# Designing a helical binder for FadM: worked substitutions

The target is the long-chain acyl-CoA thioesterase FadM from Flavobacteriales, possibly a single domain of it. Enzymes of this family split fatty acyl-CoA into a free fatty acid and coenzyme A.

Target sequence: MGVFFVMEIKLPVRGYHLDGYNHVNNARYLEFLEEARWQYYDNLSREALQNADWAFVIVNINIDYKYPATLGDSLRIHTEVDRVGSTSMTFQQTVYLNDTDTIVCSAKVTFVILDKKTGRPRPIEGELEKILKKEMSI

The binder is a minibinder of 81 residues, built from three helices.

Starting design: SRRERLRRAAEELLEAFERIAAKYREGEEDGEVNVTDEDIEELESLLERLEREAGGRSRAVRQAAFIVRLFLQAAKARRRQ

Predicted complex (target, then binder):
Amino acid sequence: MGVFFVMEIKLPVRGYHLDGYNHVNNARYLEFLEEARWQYYDNLSREALQNADWAFVIVNINIDYKYPATLGDSLRIHTEVDRVGSTSMTFQQTVYLNDTDTIVCSAKVTFVILDKKTGRPRPIEGELEKILKKEMSI
Amino acid sequence: SRRERLRRAAEELLEAFERIAAKYREGEEDGEVNVTDEDIEELESLLERLEREAGGRSRAVRQAAFIVRLFLQAAKARRRQ
């Protein structure tokens, strides 16, 4: 079975998510987006990442808050790859209200791809070559 | 032999990925969508072949699949724009 990505998750709004105005606290959205990214990778992908010589490290989150959510709402969080640069990757994450097209918030999340041993950014093509040469030479 | 088939599958995937990734980056520079549906199908086919030859338990092949499929998502998103 190959690598599979979970593009969308659904999270209920609970009372402990709310601020004093009965709206989801802005900081909570960052946590929801993180949960969606964690779920984006299936179990096989997470195992592969744990054993990889490279890691994704967040360097920037740009988020726009567009519509408040409140108790009883359900949030659909869509995660997709926006762009792959040489040493970076950007996700677009969009939070929708319930089963509607209303956008609650929208974010661009940028990762750098680092070599775990050196801490230096590496081109994605070079990392693929390194991985496959290891397999080919065995 | 199986080992030789595995090596060839990995070499073919790497060669195609480097070529198609270069097309992707060129498209970012010139504002064009240079990666085609045929390119996407080629990468998908080569990756599936590598996965079949590896027999399902190679950590390296799973890591490669992660990278290639993540790139494919970006390429598909670019084509939808």

Everything said here about structure or binding is computed; nothing has been measured in a laboratory.

In the model, helices 1 and 3 of the binder face the target, while helix 2 lies mostly away from it. Helix 1 runs beside the target helix that contains Glu125, Leu128, Leu132 and Met136. Helix 3 reaches from the target's Ala48 and Asn51 across Trp54 and Phe56 to the strand residues Val81, Arg83 and Val84. The centre of the interface is largely greasy, with charged and polar residues around it.

Each problem compares a design with the incumbent, the best design so far. The incumbent changes only when a design is predicted to bind better.

## Leu14 to Tyr with Arg59 to Thr

Problem: Is the variant with Leu14 to Tyr (helix 1) and Arg59 to Thr (start of helix 3) worth synthesizing if the goal is tighter binding?

Solution: No, it is predicted to bind worse, and the incumbent stays. In the incumbent, the binder's Leu14 lies against the target's Leu128, Glu129 and Leu132. Tyr14 keeps the first two and adds a hydrogen bond to Glu129, but loses Leu132. Thr59 has only a weak touch on the target's Asn51, where Arg59 makes a proper contact. One likely reason is that the new polar contact does not repay the lost greasy one, though the shorter side chain at 59 may share the blame.

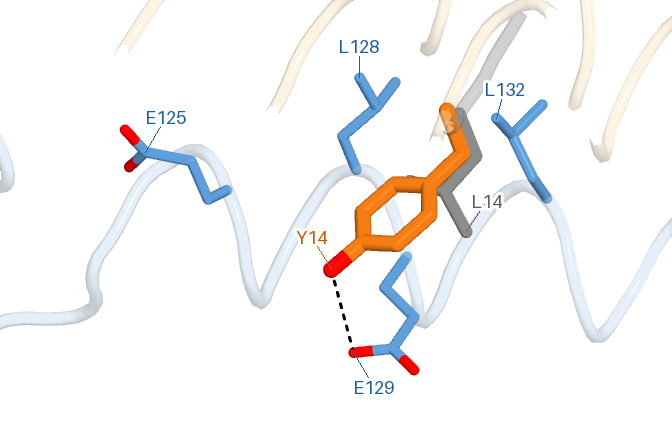
Close-up of Leu14 to Tyr, with the old side chain in gray, the new one in orange and the target's Glu125, Leu128, Glu129 and Leu132 in blue. Here and below, any dashes link polar atoms that lie close in one sampled model; the text counts only contacts that most of the models share.

## Arg59 to Leu with Arg62 to Asn

Problem: Characterise the effect of Arg59 to Leu and Arg62 to Asn, both on helix 3, on binding to the target.

Solution: Neutral: predicted binding is about unaltered, so the incumbent stays. Leu59 still rests against the target's Asn51, as Arg59 does. Arg62 lies along the target's Leu44, while the shorter Asn62 makes only faint contact with Val3, Leu44 and Ala48. The result suggests that neither arginine's charge is essential here, although two small effects could also be cancelling.

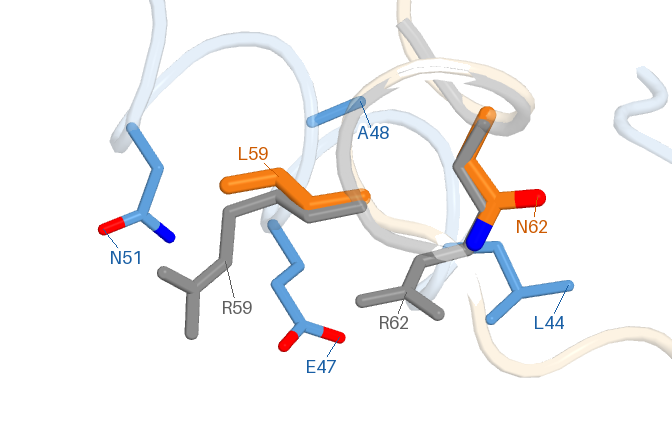
Close-up of Arg62 to Asn and Arg59 to Leu, with the target's Leu44, Glu47, Ala48 and Asn51.

## Lys76 to Ala

Problem: I'm deciding whether to order the Lys76 to Ala variant, changed towards the end of helix 3. Does it bind the target better or worse than the incumbent?

Solution: Neither; predicted binding is about the same, and the incumbent stays. Lys76 has no lasting contact with the target, and neither does Ala76. Removing a long charged side chain that touches nothing would be expected to cost little, and this substitution, tried alone, fits that reading.

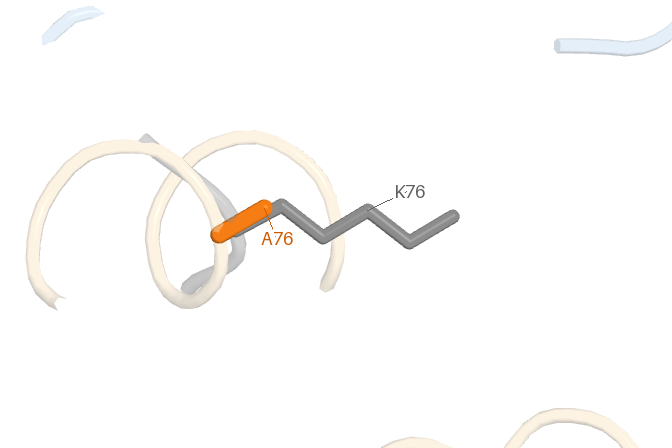
Close-up of Lys76 to Ala, where no target residue is close enough to be drawn.

## Arg25 to Asn

Problem: Is binding to the target preserved in the Arg25 to Asn variant, changed near the end of helix 1?

Solution: No, predicted binding is reduced, and the incumbent stays. The binder's Arg25 forms a salt bridge with the target's Glu125, hydrogen-bonds to the backbone of Val84 and Gly85, and lies against Ser86. Asn25 keeps none of these. The binder's Arg3 also loses its hydrogen bond to the backbone of the target's Ile138. The probable reason is simple: asparagine is shorter and uncharged, so it cannot replace the salt bridge.

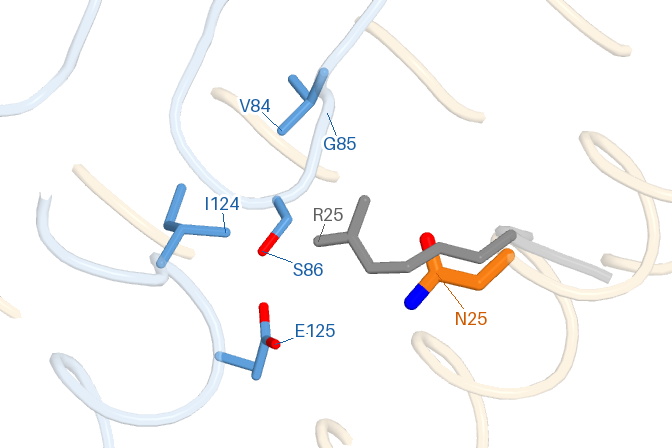
Close-up of Arg25 to Asn, with the target's Val84, Gly85, Ser86, Ile124 and Glu125.

## Phe66 to Glu

Problem: Claim: the Phe66 to Glu variant, changed in the middle of helix 3, and the incumbent bind the target about equally. True or false?

Solution: False; the variant is predicted to bind far worse, and the incumbent stays. Phe66 sits among the target's Phe5, Tyr41, Ser45, Leu49, Trp54 and Phe56. Glu66 retreats to Leu44 and Ser45, with a hydrogen bond to the backbone of Ser45. The binder's Gln63 also loses its hydrogen bond to the backbone of Ala48. A negative charge is a poor substitute for an aromatic ring in such greasy, aromatic surroundings, which probably explains the large drop.

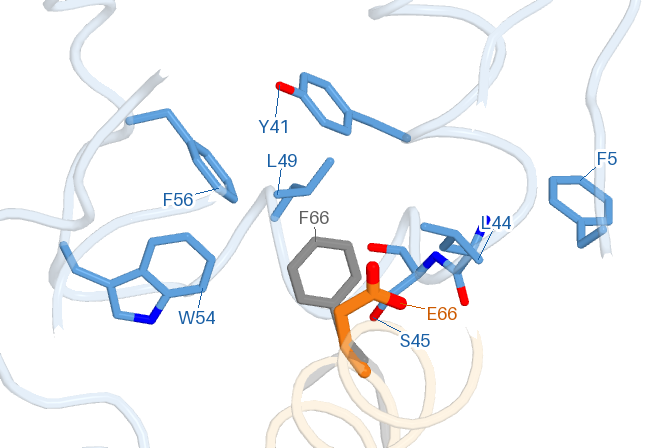
Close-up of Phe66 to Glu, with the target's Phe5, Tyr41, Leu44, Ser45, Leu49, Trp54 and Phe56.

## Leu14 to Ala

Problem: Is the Leu14 to Ala variant, changed on helix 1, worth synthesizing if the goal is tighter binding?

Solution: No, it is predicted to bind worse, and the incumbent stays. Leu14 covers the target's Leu128, Glu129 and Leu132; Ala14 is left with a slight touch on Leu132. Elsewhere, the binder's Phe17 gains Ile124 and Phe66 gains Leu44, but Arg69 and Leu70 both lose Phe5. Alanine is probably too small to fill leucine's place. Here the substitution is tested alone, and as with tyrosine at this position, contact with Leu132 suffers.

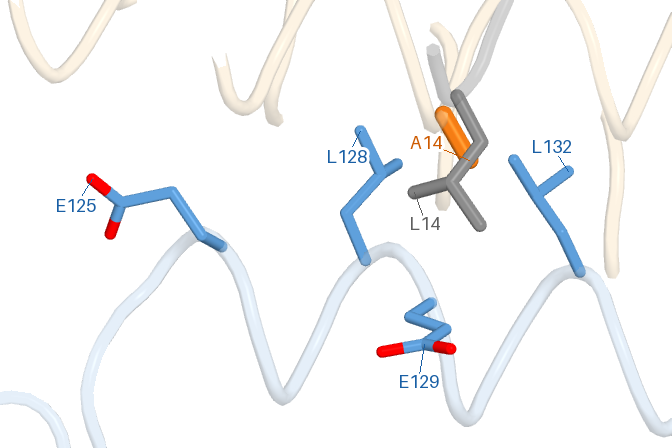
Close-up of Leu14 to Ala, with the target's Glu125, Leu128, Glu129 and Leu132.

## Arg25 to Tyr with Gln73 to Trp

Problem: Characterise the effect of Arg25 to Tyr (helix 1) and Gln73 to Trp (helix 3) on binding to the target.

Solution: Unfavourable: predicted binding suffers badly, and the incumbent stays. Tyr25 still touches the target's Gly85, Ser86 and Glu125, but the salt bridge and backbone hydrogen bonds of Arg25 are gone. Gln73 contacts Phe5 and Val81, whereas Trp73 spreads over Phe4, Phe5, Thr79, Glu80, Val81 and Phe91. Meanwhile the binder's Arg69 and Leu70 lose Phe5. The lost charge at 25 probably contributes, since asparagine there also does worse, but the share owed to tryptophan is unknown. Wider contact is evidently no guarantee of a better prediction.

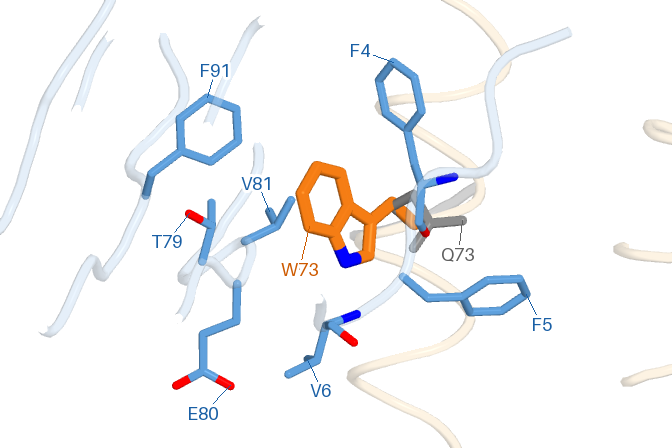
Close-up of Gln73 to Trp, with the target's Phe4, Phe5, Val6, Thr79, Glu80, Val81 and Phe91.

## Phe17 to Leu with Ala74 to Met

Problem: I'm deciding whether to order the variant with Phe17 to Leu (helix 1) and Ala74 to Met (helix 3). Does it bind the target better or worse than the incumbent?

Solution: Worse; predicted binding drops sharply, and the incumbent stays. In the incumbent, Phe17 rests on the target's Glu125 and Leu128, and the small Ala74 sits against Arg83 and Val84. For the variant, the model does not settle on a reliable placement, so its new contacts cannot be read. Methionine may be too bulky where alanine fits, but the loss of the aromatic ring at 17 could matter as much.

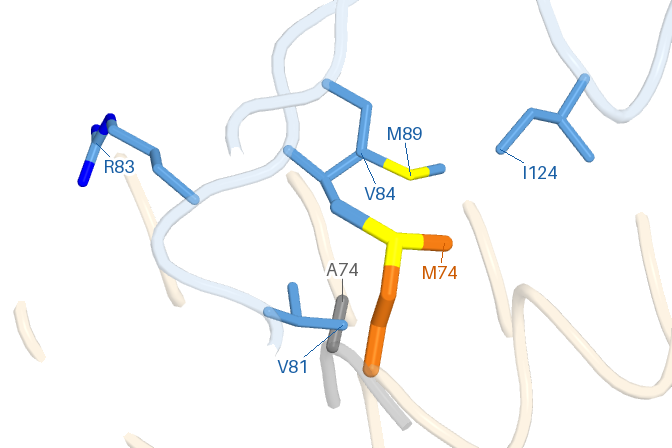
Close-up of Ala74 to Met, with the target's Val81, Arg83, Val84, Met89 and Ile124.

## Leu50 to Met with Ala74 to Glu

Problem: Is binding to the target preserved in the variant with Leu50 to Met (helix 2) and Ala74 to Glu (helix 3)?

Solution: No, predicted binding is greatly reduced, and the incumbent stays. Leu50 only grazes the target's Leu132, while Ala74 lies against Arg83 and Val84. Again the modelled placement is too uncertain to show what the new side chains do. On charge alone, a glutamate near Arg83 might look attractive. Its larger size is a possible reason for the failure, as with methionine at 74, but each time a second substitution is present.

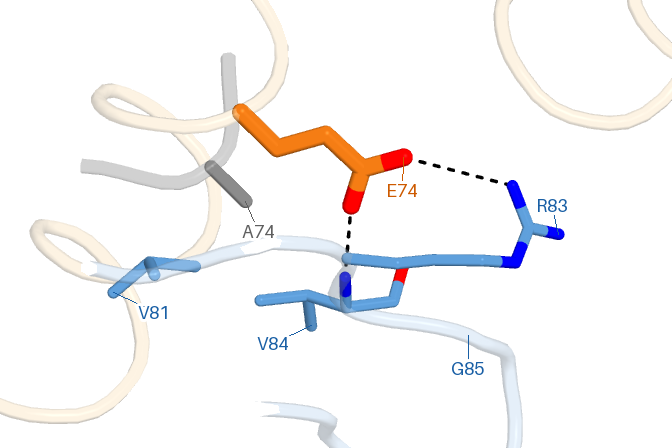
Close-up of Ala74 to Glu, with the target's Val81, Arg83, Val84 and Gly85.

## Glu18 to Arg with Lys76 to Ile

Problem: Claim: the variant with Glu18 to Arg (helix 1) and Lys76 to Ile (helix 3) and the incumbent bind the target about equally. True or false?

Solution: False; the variant is predicted to bind better, and it becomes the new incumbent. Glu18 sits close to the target's Glu129, two negative charges side by side. Arg18 forms a salt bridge with that same residue. Ile76, like Lys76, has no lasting contact. Elsewhere the binder's Arg59 gains a hydrogen bond to Asn51, while Arg25 loses its hydrogen bond to the backbone of Val84. Turning repulsion into attraction is the likely reason for the gain, though a contribution from Ile76 is not ruled out.

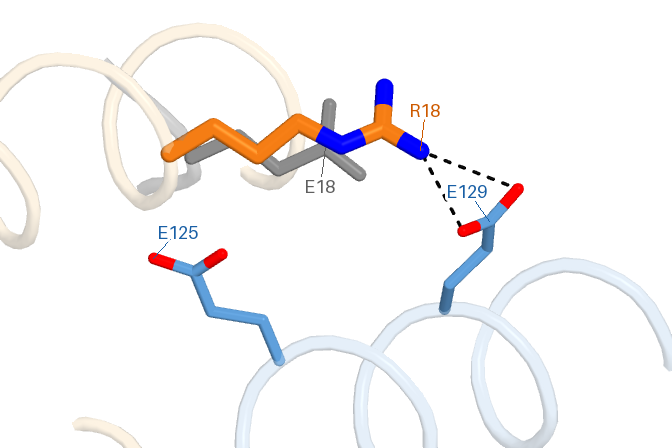
Close-up of Glu18 to Arg, with the target's Glu125 and Glu129.

## Ser58 to Tyr

Problem: Is the Ser58 to Tyr variant, changed in the loop before helix 3, worth synthesizing if the goal is tighter binding?

Solution: No, it is predicted to bind worse, and the incumbent, now carrying Arg18 and Ile76, stays. Ser58 hydrogen-bonds to the target's Glu135, but Tyr58 finds no lasting contact. The binder's Leu6 and Val61 also come away from Glu135, and Arg59 loses its hydrogen bond to Asn51. Tyrosine's bulk probably suits this spot less well than the small, polar serine.

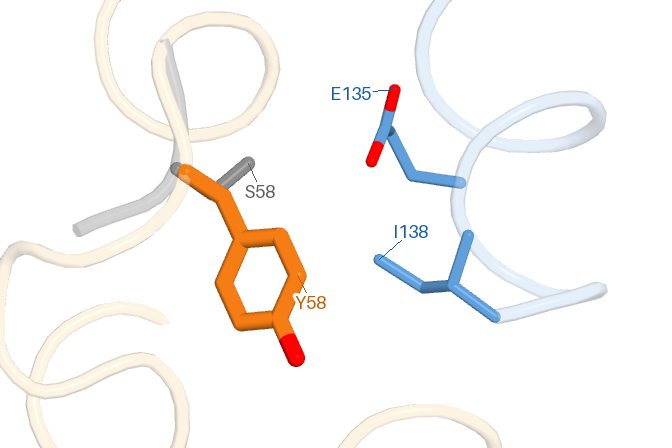
Close-up of Ser58 to Tyr, with the target's Glu135 and Ile138.

## Ile67 to Glu

Problem: Characterise the effect of Ile67 to Glu, in the middle of helix 3, on binding to the target.

Solution: Unfavourable: predicted binding suffers badly, and the incumbent stays. Ile67 lies against the target's Trp54. Glu67 gives that up and forms a salt bridge with Arg122 instead. The binder's Leu6 and Val61 lose Glu135, although Phe66 gains Ser45 and Ala48. The likely reason is that a charged side chain is costly in this greasy region, and one salt bridge does not make up for it.

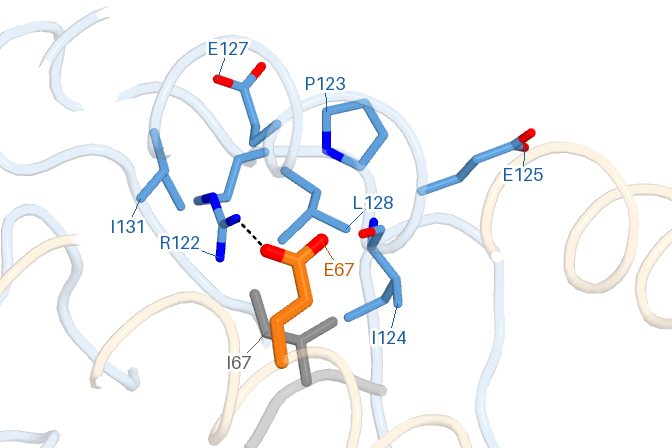
Close-up of Ile67 to Glu, with the target's Arg122, Pro123, Ile124, Glu125, Glu127, Leu128 and Ile131.

## Arg18 to Glu with Leu70 to Tyr

Problem: I'm deciding whether to order the variant with Arg18 to Glu (helix 1) and Leu70 to Tyr (helix 3). Does it bind the target better or worse than the incumbent?

Solution: Worse; predicted binding drops, and the incumbent stays. Glu18 brings back the like charges beside the target's Glu129 in place of a salt bridge. Leu70 nestles among Phe5, Phe56, Met89 and Phe91; Tyr70 keeps Met89 and Phe91 but exchanges the other two for Val81 and Val84. The returned repulsion is a plausible cause, but the larger, more polar tyrosine may contribute too.

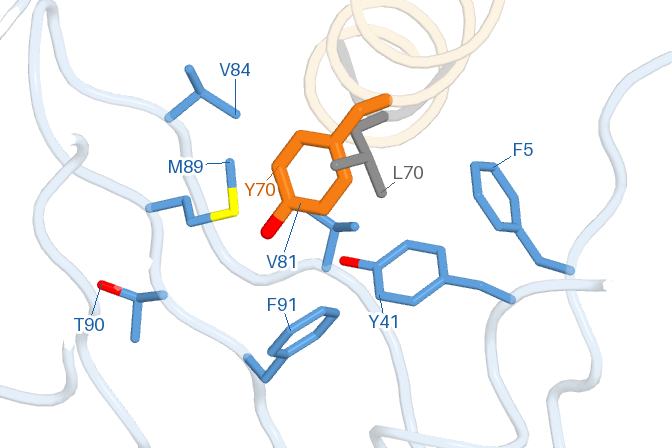
Close-up of Leu70 to Tyr, with the target's Phe5, Tyr41, Val81, Val84, Met89, Thr90 and Phe91.

## Tyr24 to Phe with Phe71 to Tyr

Problem: Is binding to the target preserved in the variant with Tyr24 to Phe (helix 1) and Phe71 to Tyr (helix 3)?

Solution: No, predicted binding is reduced, and the incumbent stays. Tyr24 lies against the target's Val84 and hydrogen-bonds to its backbone. Phe24 has no hydroxyl, so that bond disappears and only a slight touch remains. Tyr71 keeps the contact with Val84 that Phe71 makes. The binder's Ala10 also loses Leu132, and Arg59 its hydrogen bond to Asn51. The missing hydroxyl at 24 is the likelier cause, but the pair is not separated.

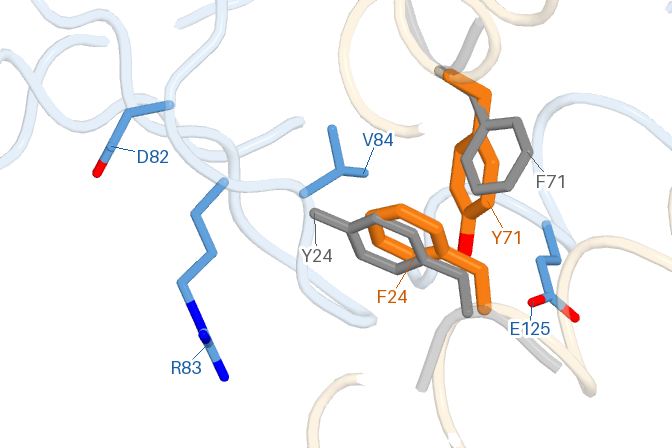
Close-up of Tyr24 to Phe and Phe71 to Tyr, with the target's Asp82, Arg83, Val84 and Glu125.

## Gln63 to Glu

Problem: Claim: the Gln63 to Glu variant, changed near the start of helix 3, and the incumbent bind the target about equally. True or false?

Solution: False; the variant is predicted to bind better, and it becomes the new incumbent. Gln63 touches the target's Ala48, Ala52, Trp54 and Ile131 and hydrogen-bonds to the backbone of Ala48. Glu63 keeps all four neighbours but hydrogen-bonds to Trp54 instead. The binder's Phe66 regains Trp54, while Arg59 loses its hydrogen bond to Asn51. The two side chains are nearly the same size, so the new hydrogen bond to Trp54 is a reasonable explanation, though not a proven one.

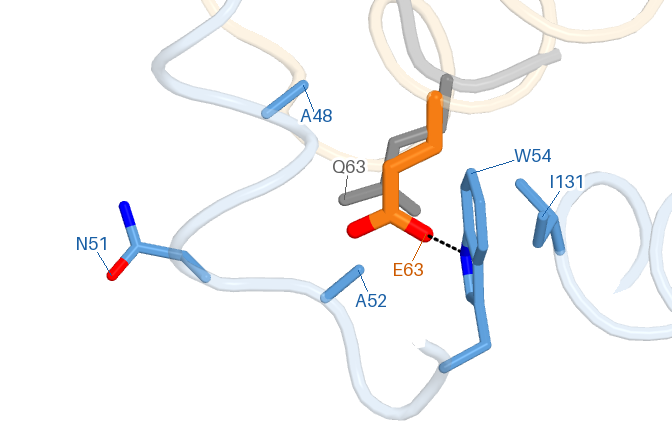
Close-up of Gln63 to Glu, with the target's Ala48, Asn51, Ala52, Trp54 and Ile131.

## Ile67 to Asp

Problem: Is the Ile67 to Asp variant, changed in the middle of helix 3, worth synthesizing if the goal is tighter binding?

Solution: No, it is predicted to bind far worse, and the incumbent, now with Glu63 as well, stays. Ile67 contacts the target's Trp54 and Ile113. With Asp67 the model gives no dependable placement, so the new contacts cannot be described. A short, charged side chain is probably a poor match for these greasy neighbours, in line with the result for glutamate here.

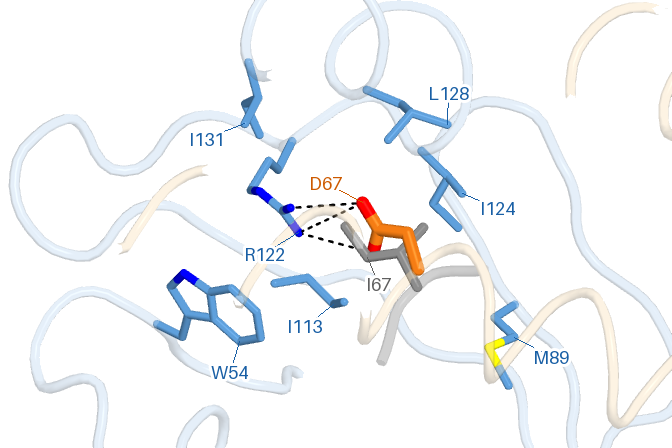
Close-up of Ile67 to Asp, with the target's Trp54, Met89, Ile113, Arg122, Ile124, Leu128 and Ile131.

## Arg7 to Lys with Ile67 to Val

Problem: Characterise the effect of Arg7 to Lys (helix 1) and Ile67 to Val (helix 3) on binding to the target.

Solution: Unfavourable: predicted binding suffers badly, and the incumbent stays. Lys7 keeps Arg7's contact with the target's Met136. Val67 stays on Trp54 but takes up Ile124 in place of Ile113. Around them, the binder's Leu14 loses Leu132, Leu70 loses Phe91 and Phe71 loses Val84. Valine is smaller than isoleucine and may fill the space less well, yet the contacts do not fully account for so large a drop, and the two substitutions are not tested apart.

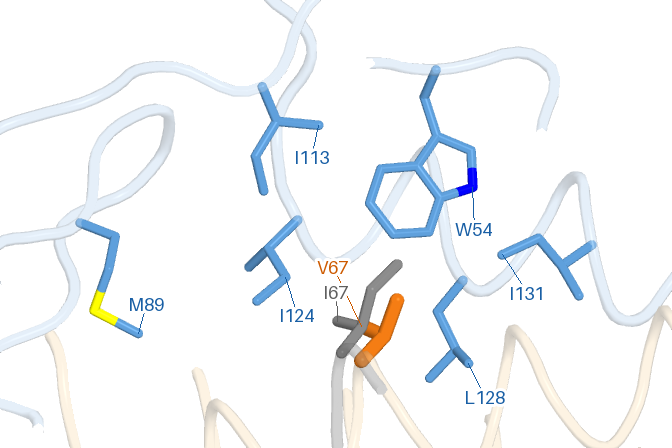
Close-up of Ile67 to Val, with the target's Trp54, Met89, Ile113, Ile124, Leu128 and Ile131.

## Glu11 to Val with Ala21 to Lys

Problem: I'm deciding whether to order the variant with Glu11 to Val and Ala21 to Lys, both on helix 1. Does it bind the target better or worse than the incumbent?

Solution: Neither; predicted binding is about the same, and the incumbent stays. Val11 gives up Glu11's contact with the target's Met136. Lys21 gains Ile124 and a salt bridge with Glu125, which Ala21 only brushes. Elsewhere the binder's Leu14 loses Leu132 and Glu63 loses Ala48. Gains and losses may cancel, but the contacts cannot settle it.

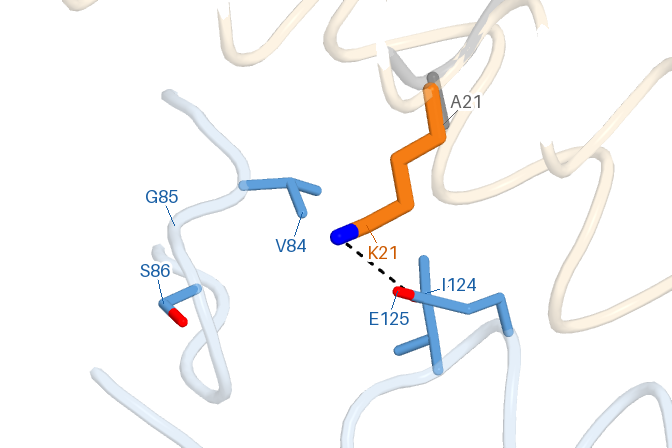
Close-up of Ala21 to Lys, with the target's Val84, Gly85, Ser86, Ile124 and Glu125.

## The best design

The incumbent at the close differs from the starting design by Glu18 to Arg, Gln63 to Glu and Lys76 to Ile. It is predicted to bind far better than the start, with a confidently modelled interface.

Best design: SRRERLRRAAEELLEAFRRIAAKYREGEEDGEVNVTDEDIEELESLLERLEREAGGRSRAVREAAFIVRLFLQAAIARRRQ

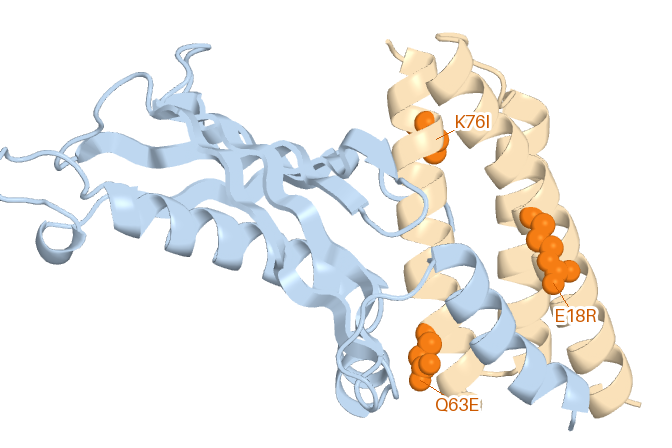
The whole final complex, with the target in pale blue, the binder in pale orange and the side chains that differ from the start as orange spheres.

## What this target wants from a binder

The predictions favor a greasy core on helix 3. Position 66 wants an aromatic ring among the target's Tyr41, Leu49, Trp54 and Phe56, and position 67 wants isoleucine against Trp54 and Ile113. Acidic residues at 67 do very badly, as does glutamate at 66; valine at 67 also does badly, but only alongside a second substitution. On helix 1, leucine at 14 is favored over alanine, and probably over tyrosine.

Around that core, the predictions favor matched charge and well-placed polar groups. Arginine at 25 suits the target's Glu125, and arginine at 18 appears to suit Glu129, where a glutamate faces like charge. Serine at 58 suits Glu135, and glutamate at 63 suits the site beside Trp54. Tyrosine at 24 is probably worth keeping for its hydrogen bond to the backbone of Val84.

Some advice stays tentative. Position 74 seems to want something small, and leucine at 70 looks safer than tyrosine, but neither was tested alone. Positions 59 and 62 tolerate leucine and asparagine together, and position 76, which touches nothing, tolerates alanine. What the predictions warn against most clearly is burying a charge in the greasy centre, even when it finds a new polar partner there.